# Side-chain replacements in a minibinder against a bacterial cupin domain-containing protein

The target was a cupin domain-containing protein from bacteria.

Target sequence: MLSRRGFAGCALCAAVGLVATNVQAQTGGVTRTMLGTSDYPGNGKVSILMTVEIPPNAVIARHTHPGVESSVVMEGEVMLELDGQPARTYKAGEGFQVPPGVPHSGRGGPAASKLAATYIVEKDKPLASPA

Starting minibinder sequence: NFEEAVREKIAGYSLSEARVALSFVDQEIWEAYENIKRGLEGFLANGGGSFPSASDEEIFIASIIAYINNLRIRKVLEEKLAELEEEAARQ

A model of the two together, with the target as the first chain:
Amino acid sequence: MLSRRGFAGCALCAAVGLVATNVQAQTGGVTRTMLGTSDYPGNGKVSILMTVEIPPNAVIARHTHPGVESSVVMEGEVMLELDGQPARTYKAGEGFQVPPGVPHSGRGGPAASKLAATYIVEKDKPLASPA
Amino acid sequence: NFEEAVREKIAGYSLSEARVALSFVDQEIWEAYENIKRGLEGFLANGGGSFPSASDEEIFIASIIAYINNLRIRKVLEEKLAELEEEAARQ
């Protein structure tokens, strides 16, 4: 069994910075950092720029977006499962797009991975919906 | 405290940003749930006394923590979102 004494506090503090201001654990899964948004006045869309950090072997839950996702693998690799297509692994420097409403999921590779992701989606709908 | 740190982080969010954040918090809750479920299934399939690997145990424990913390974040974010939606409705 993994050491409970070492897991509960110290490693998480080191991972997120020690200034003791935040006890938010590093999630056991995917971490999404929103870098910016831009409205498209008059067309009902919003553009979103973000990064996605994927711990080793972590699962990106199956979901849909109300618009196009365009992503590039910055570090590591991700296996994408997009309905209607065979599963494919994308490595650093490669990218993919997910059409509106198409269910997809992913799995990180053996090392930590990072994506740069953009979305052009309907403004007044949930950005992601479980599928 | 944890909730105050969350309030500080989201204090400047627009309505659009708050909606995006809520969607991602919900996605992270679902992902944590899936990892908890997979971890428990693996634990039981391995005889119910240990995890198949140290990595599996780390993911399971971190996922429980993430699940709880994202529920706490969600509550704070709902309060912010309600405030922003009221402001938008008056315009």

All structures and effects on binding described here were predicted by computer, and none was measured.

## 1. S63A

Binder S63, in helix 3, only grazed target G28. Checked in silico, its replacement with alanine looked like a wash, and the starting sequence remained the working design.

A63 had no consistent target contact. The pose shifted, and binder Q27 lost its hydrogen bond to target H63, while binder E31 moved off target I60. The serine hydroxyl apparently contributed little overall.

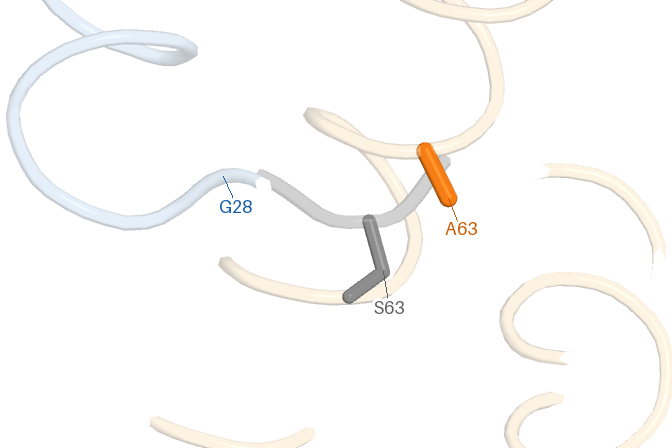
S63A beside target G28, with the old side chain in gray, the new one in orange and the target in blue. Dashes in these pictures mark polar contacts in a single prediction; the text follows the consensus of the predictions, so the two can differ.

## 2. E57H

Binder E57, also in helix 3, made marginal contact with target M1. Histidine here was predicted to disfavor complex formation, and the variant was set aside.

The binder could no longer be placed reliably on the target. The replacement removed a negative charge, but the glutamate's faint contact did not explain the loss.

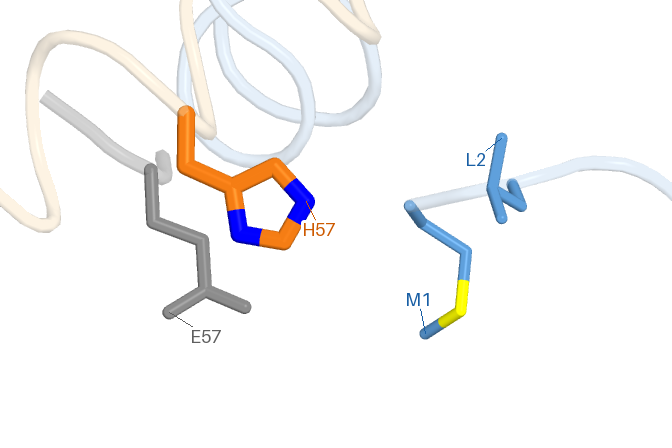
E57H with target M1 and L2.

## 3. F2Q and F24D

This variant made two of the binder's aromatic positions polar. F2, in helix 1, had no lasting target contact, whereas F24, in helix 2, lay against target R32, M50 and L127. The computed verdict on the pair was a loss, and neither replacement was kept.

No dependable pose emerged. Putting a charged aspartate against methionine and leucine was a plausible cause, since a carboxylate is costly to remove from water, but its effect could not be separated from that of F2Q.

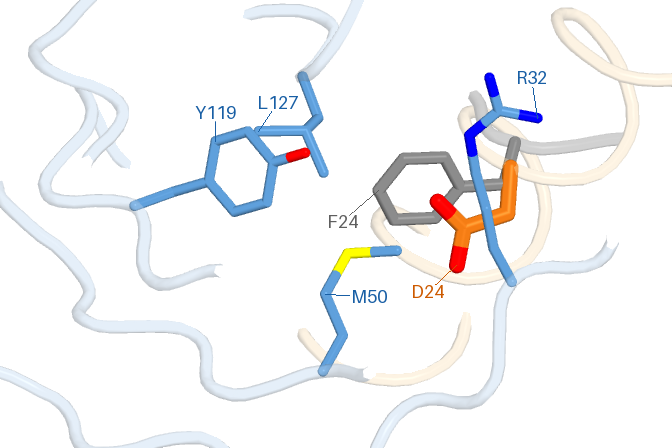
F24D laid onto the earlier design's pose, with target R32, M50, Y119 and L127.

## 4. R19Y

Binder R19, in helix 2, formed a salt bridge with target D124. With tyrosine in its place, predicted binding weakened relative to the working design, so arginine stayed.

The variant's position on the target was uncertain. Tyrosine can donate a hydrogen bond but has no positive charge, which suggested that the charge pairing with target D124 mattered.

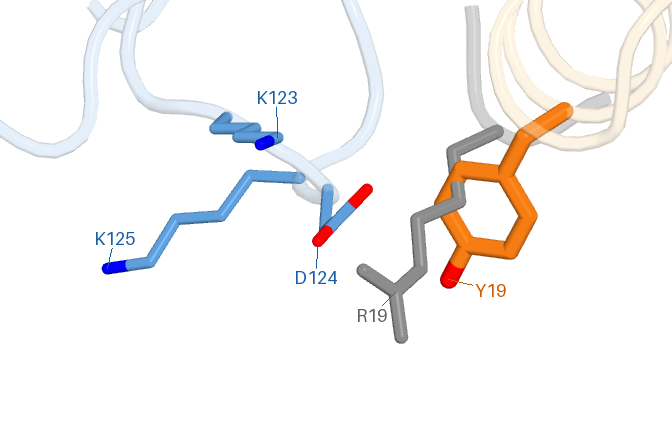
R19Y with target K123, D124 and K125.

## 5. R38L

Binder R38, in helix 2, sat close to another positive charge, target R107. In silico, leucine at this position looked like an upgrade, and the variant became the working design.

L38 rested against target V59, and binder E28 gained contact with target T31. The replacement probably helped in two ways, relieving repulsion between like charges and giving the target's valine a nonpolar partner.

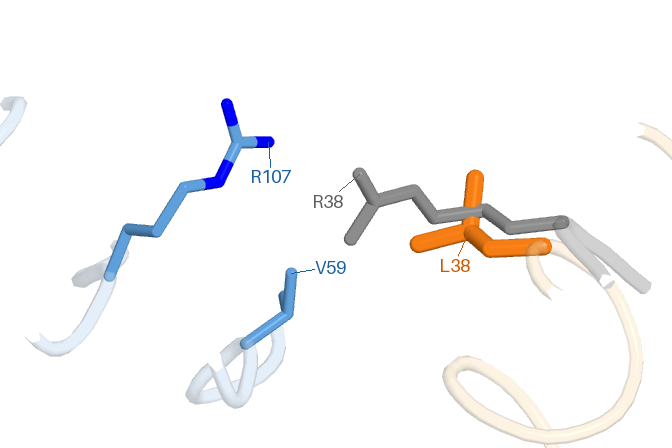
R38L with target V59 and R107.

## 6. I68R

Binder I68, in helix 3, made no persistent contact with the target. Arginine here was predicted to favor complex formation and was carried forward alongside R38L.

R68 had no regular target partner either. The pose shifted, however, and binder W30 left target A61 to lie against target A128 and S129. The benefit may have been indirect, as no contact at position 68 accounted for it.

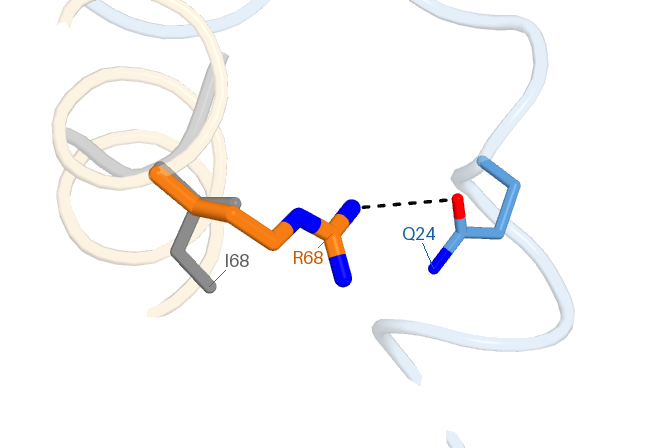
I68R near target Q24, with the old binder laid onto the new pose.

## 7. Q27W and A62T

Binder Q27, in helix 2, hydrogen-bonded to target R32 and H63 and touched target R32 and A128. Binder A62, in helix 3, sat against target G28. Replacing them with tryptophan and threonine gave a predicted loss, and the working design stood.

The binder adopted a different pose. W27 spread across target R32, H63, H65, Y119, L127 and A128 without the glutamine's hydrogen bonds, while T62 had no stable contact. Broader packing may have been a poor trade for specific polar bonds, although either replacement could have been responsible.

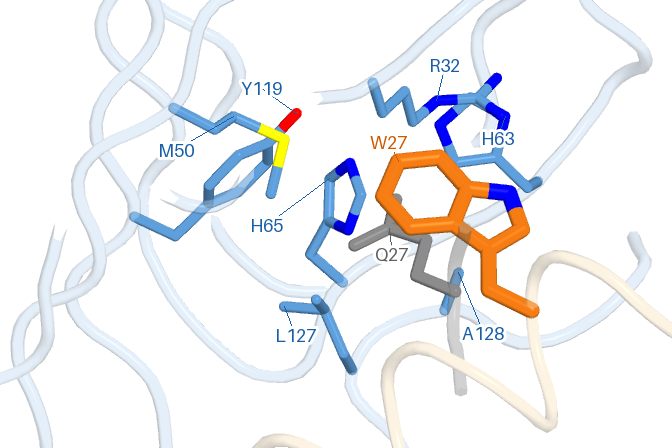
Q27W with target R32, M50, H63, H65, Y119, L127 and A128.

## 8. E28L

Binder E28, in helix 2, lay along target V30, T31 and R32, forming both a salt bridge with R32 and a hydrogen bond to its backbone. With leucine, modelled binding was far weaker than in the working design, and the variant was dropped.

The prediction did not settle on a trustworthy pose. A leucine side chain can make neither polar interaction, so nonpolar bulk was probably no substitute for a hydrogen-bonding group here.

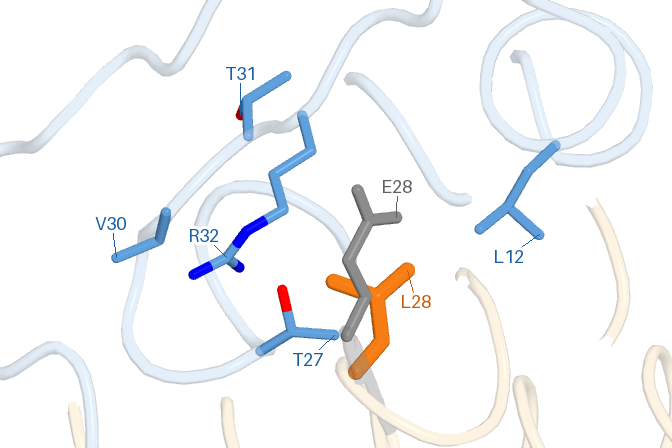
E28L with target L12, T27, V30, T31 and R32.

## 9. N35F

Binder N35, in helix 2, touched target A58 and V59 and hydrogen-bonded to the backbone of V59. Checked computationally, phenylalanine looked like a major downgrade, so asparagine was retained.

The bound arrangement was too uncertain to interpret. The ring could not reproduce the hydrogen bond and may also have been too large for a spot so close to the target's main chain.

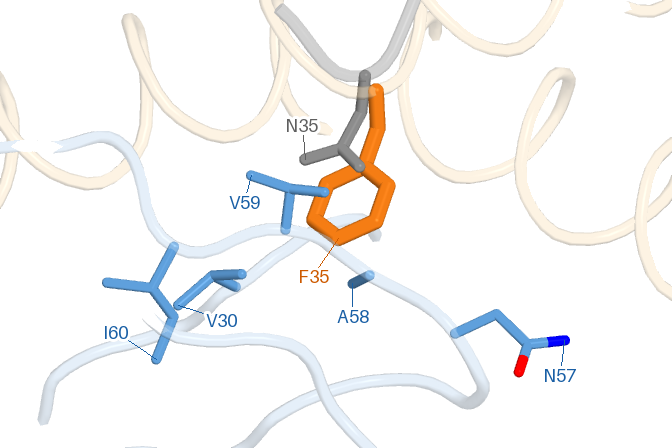
N35F laid onto the earlier design's pose, with target V30, N57, A58, V59 and I60.

## 10. E31N

Binder E31, in helix 2, nestled against target V30, I60 and A61, with a salt bridge to target R32 and a hydrogen bond to the backbone of A61. Asparagine was predicted to strongly disfavor complex formation and was not kept.

N31 hydrogen-bonded to the backbones of target V59 and A61 but lacked the salt bridge and the packing. In the shifted pose, binder E34 met target A61 and binder I59 met target N57. Meanwhile, binder E28 lost its hold on target T31 and the R32 backbone, and binder N35 stopped resting against target V59. Removing the negative charge likely unsettled this wider network.

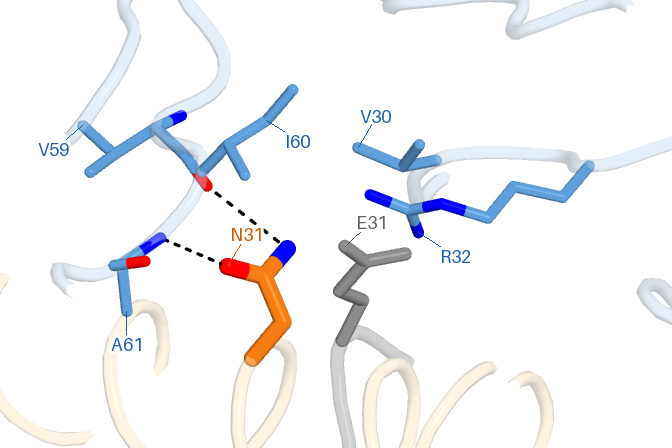
E31N with target V30, R32, V59, I60 and A61.

## 11. F43Y

Binder F43, in helix 2, had no sustained contact with the target. The computed verdict on tyrosine was neutral, and the working design kept phenylalanine.

Although the pose shifted, Y43 did not engage the target either. Its added hydroxyl presumably had no partner across the interface.

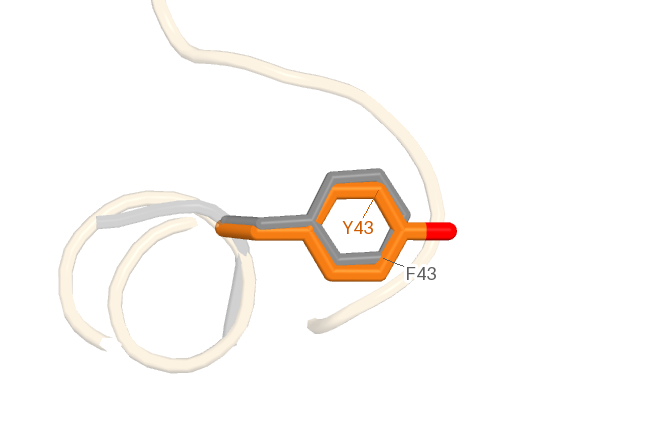
F43Y with the old binder laid onto the new pose and no target residue close enough to draw.

## 12. F24I

In the working design, binder F24 leaned against target R32, M34, M50 and L127. With isoleucine, predicted binding improved greatly, and F24I joined R38L and I68R.

I24 touched only target R32 and M50. Binder S23 gained contact with target P126, while binder E28 lost contact with target V30. A smaller side chain that was still hydrophobic may have let helix 2 seat more comfortably, though the contacts alone did not explain so large a gain. Touching more residues does not necessarily mean fitting better.

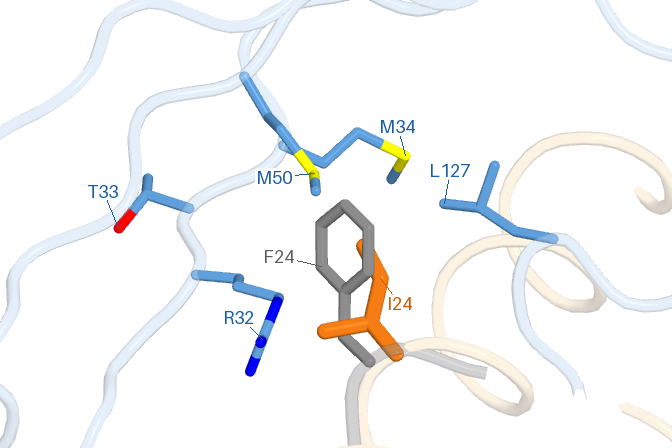
F24I with target R32, T33, M34, M50 and L127.

## 13. E31F

Binder E31 still touched target V30, I60 and A61, paired with target R32 and bonded to the A61 backbone. In silico, phenylalanine looked like a severe downgrade and was discarded.

No convincing pose was found. An aromatic ring might seem suited to the target's valine and isoleucine, but it offered neither the charge nor the hydrogen bond, and it may have crowded the site.

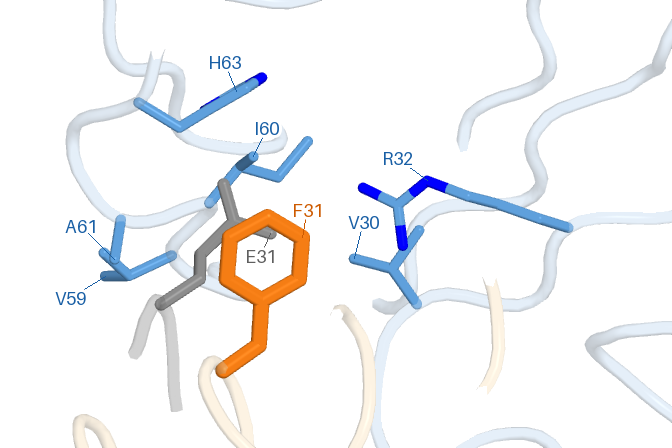
E31F with target V30, R32, V59, I60, A61 and H63.

## 14. E31V

This variant put a small, branched valine in place of the same binder glutamate, between target V30, R32, I60 and A61. It was predicted to disfavor complex formation heavily, leaving the working design as it was.

The binder's placement was again unreliable. With both small and large hydrophobic residues faring badly, missing polar interactions seemed a better explanation than bulk alone.

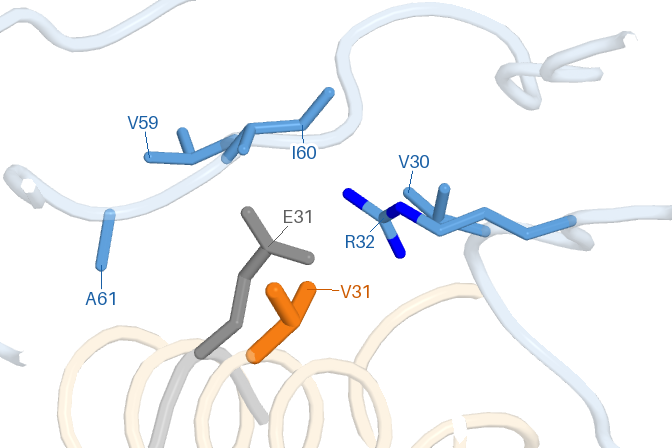
E31V with target V30, R32, V59, I60 and A61.

## 15. E31R

Arginine reversed the charge of binder E31, a salt-bridge partner of target R32. The computed verdict was a large loss, and glutamate stayed.

The modelled complex was too doubtful to yield contacts. The long, positive side chain would likely repel target R32, further evidence that polarity alone was not enough at this position.

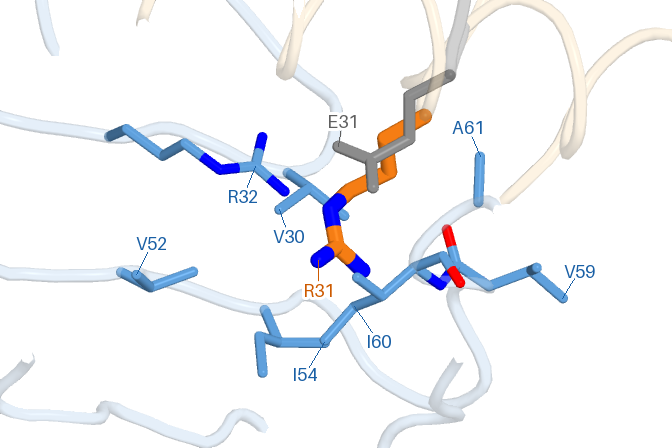
E31R laid onto the earlier design's pose, with target residues including V30, R32, I60 and A61.

## 16. E28Q

Binder E28 touched target T31 and R32, with a salt bridge to R32 and a hydrogen bond to its backbone. With glutamine, similar in shape but neutral, predicted binding weakened relative to the working design, and the replacement was not adopted.

Q28 kept only the backbone hydrogen bond. As the pose shifted, binder I59 traded target P55 and A58 for N57, and binder A66 lost a main-chain hydrogen bond with target T27. The surviving bond may explain why glutamine cost less than leucine had, while the acidic group still appeared preferable.

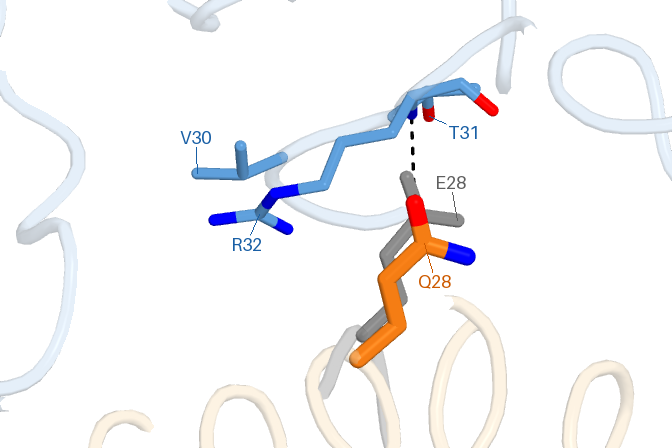
E28Q with target V30, T31 and R32.

## 17. E31D and I65Y

Aspartate shortened binder E31 by one carbon at its site among target V30, R32, I60 and A61. Tyrosine replaced binder I65, in helix 3, which only brushed target Q26 and T27. Checked in silico, the pair looked like an upgrade, and both entered the working design.

D31 kept the salt bridge to target R32, the hydrogen bond to the target A61 backbone and the packing against target V30 and I60. Y65 had no consistent target contact. The pose shifted, separating binder S23 from target P126 and costing binder E28 its packing and salt bridge with target R32. Preserving the charge probably made aspartate acceptable, but the contacts did not explain the gain, and neither replacement could be credited alone.

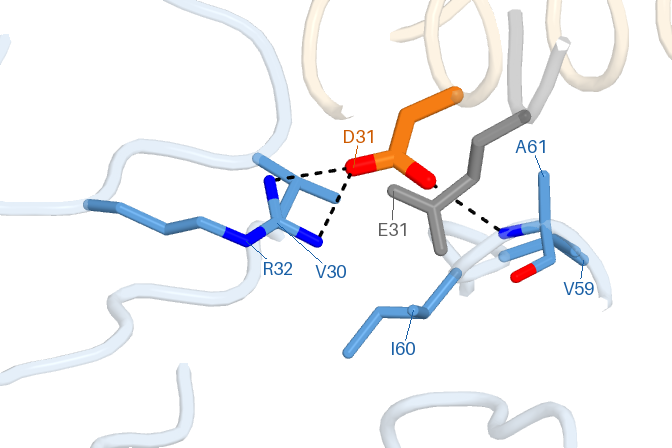
E31D with target V30, R32, V59, I60 and A61.

## The resulting design

Variant 17 was the best overall, carrying F24I, E31D, R38L, I65Y and I68R. Its predicted binding was far better than that of the starting sequence, and its interface was modelled with confidence.

Final sequence: NFEEAVREKIAGYSLSEARVALSIVDQEIWDAYENIKLGLEGFLANGGGSFPSASDEEIFIASIYAYRNNLRIRKVLEEKLAELEEEAARQ

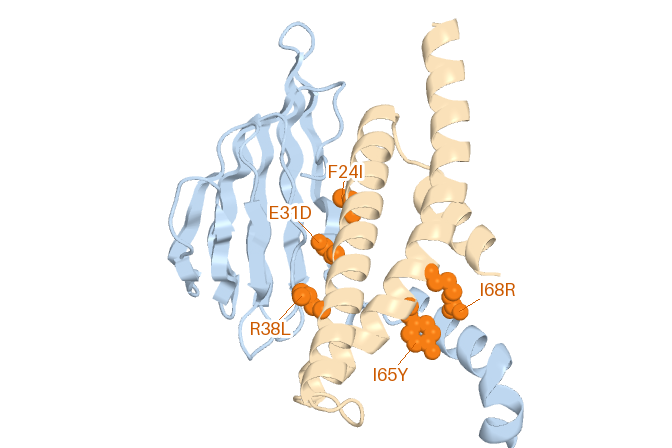
The whole final complex, with the target in pale blue, the binder in pale orange and the side chains that differ from the start as orange spheres.

## What this target wants from a binder

The predictions favored an interface carried by binder helix 2 and organized around target R32. Binder position 31 called for an acidic side chain that could pair with this arginine and bond to the backbone of target A61. Glutamate was preferred at binder position 28 and asparagine at 35, where they hydrogen-bonded to the target backbone at R32 and V59, respectively. Arginine at binder position 19 complemented target D124.

Nonpolar side chains of moderate size were favored on either side of the polar center: isoleucine at binder position 24, against target R32 and M50, and leucine at 38, against target V59. Arginine at binder position 68 also helped, without a clear structural reason.

Other contacts in the final model were never tested individually. Binder Y13, E17 and V20 covered target M34, binder S23 and Q27 hydrogen-bonded to target L127 and H63, respectively, and binder W30 lay along target A128 to P130. From helix 3, binder S55 bonded to target N57, and binder I59 touched target P55 and A58.

The predictions argued against neutral or positive residues at binder position 31, hydrophobic replacements for the backbone-binding residues at 28 and 35, loss of the positive charge at 19, and a positive charge at 38 near target R107. Aspartate at binder position 24 and tryptophan at 27 also looked unpromising, though each was tried only alongside another replacement.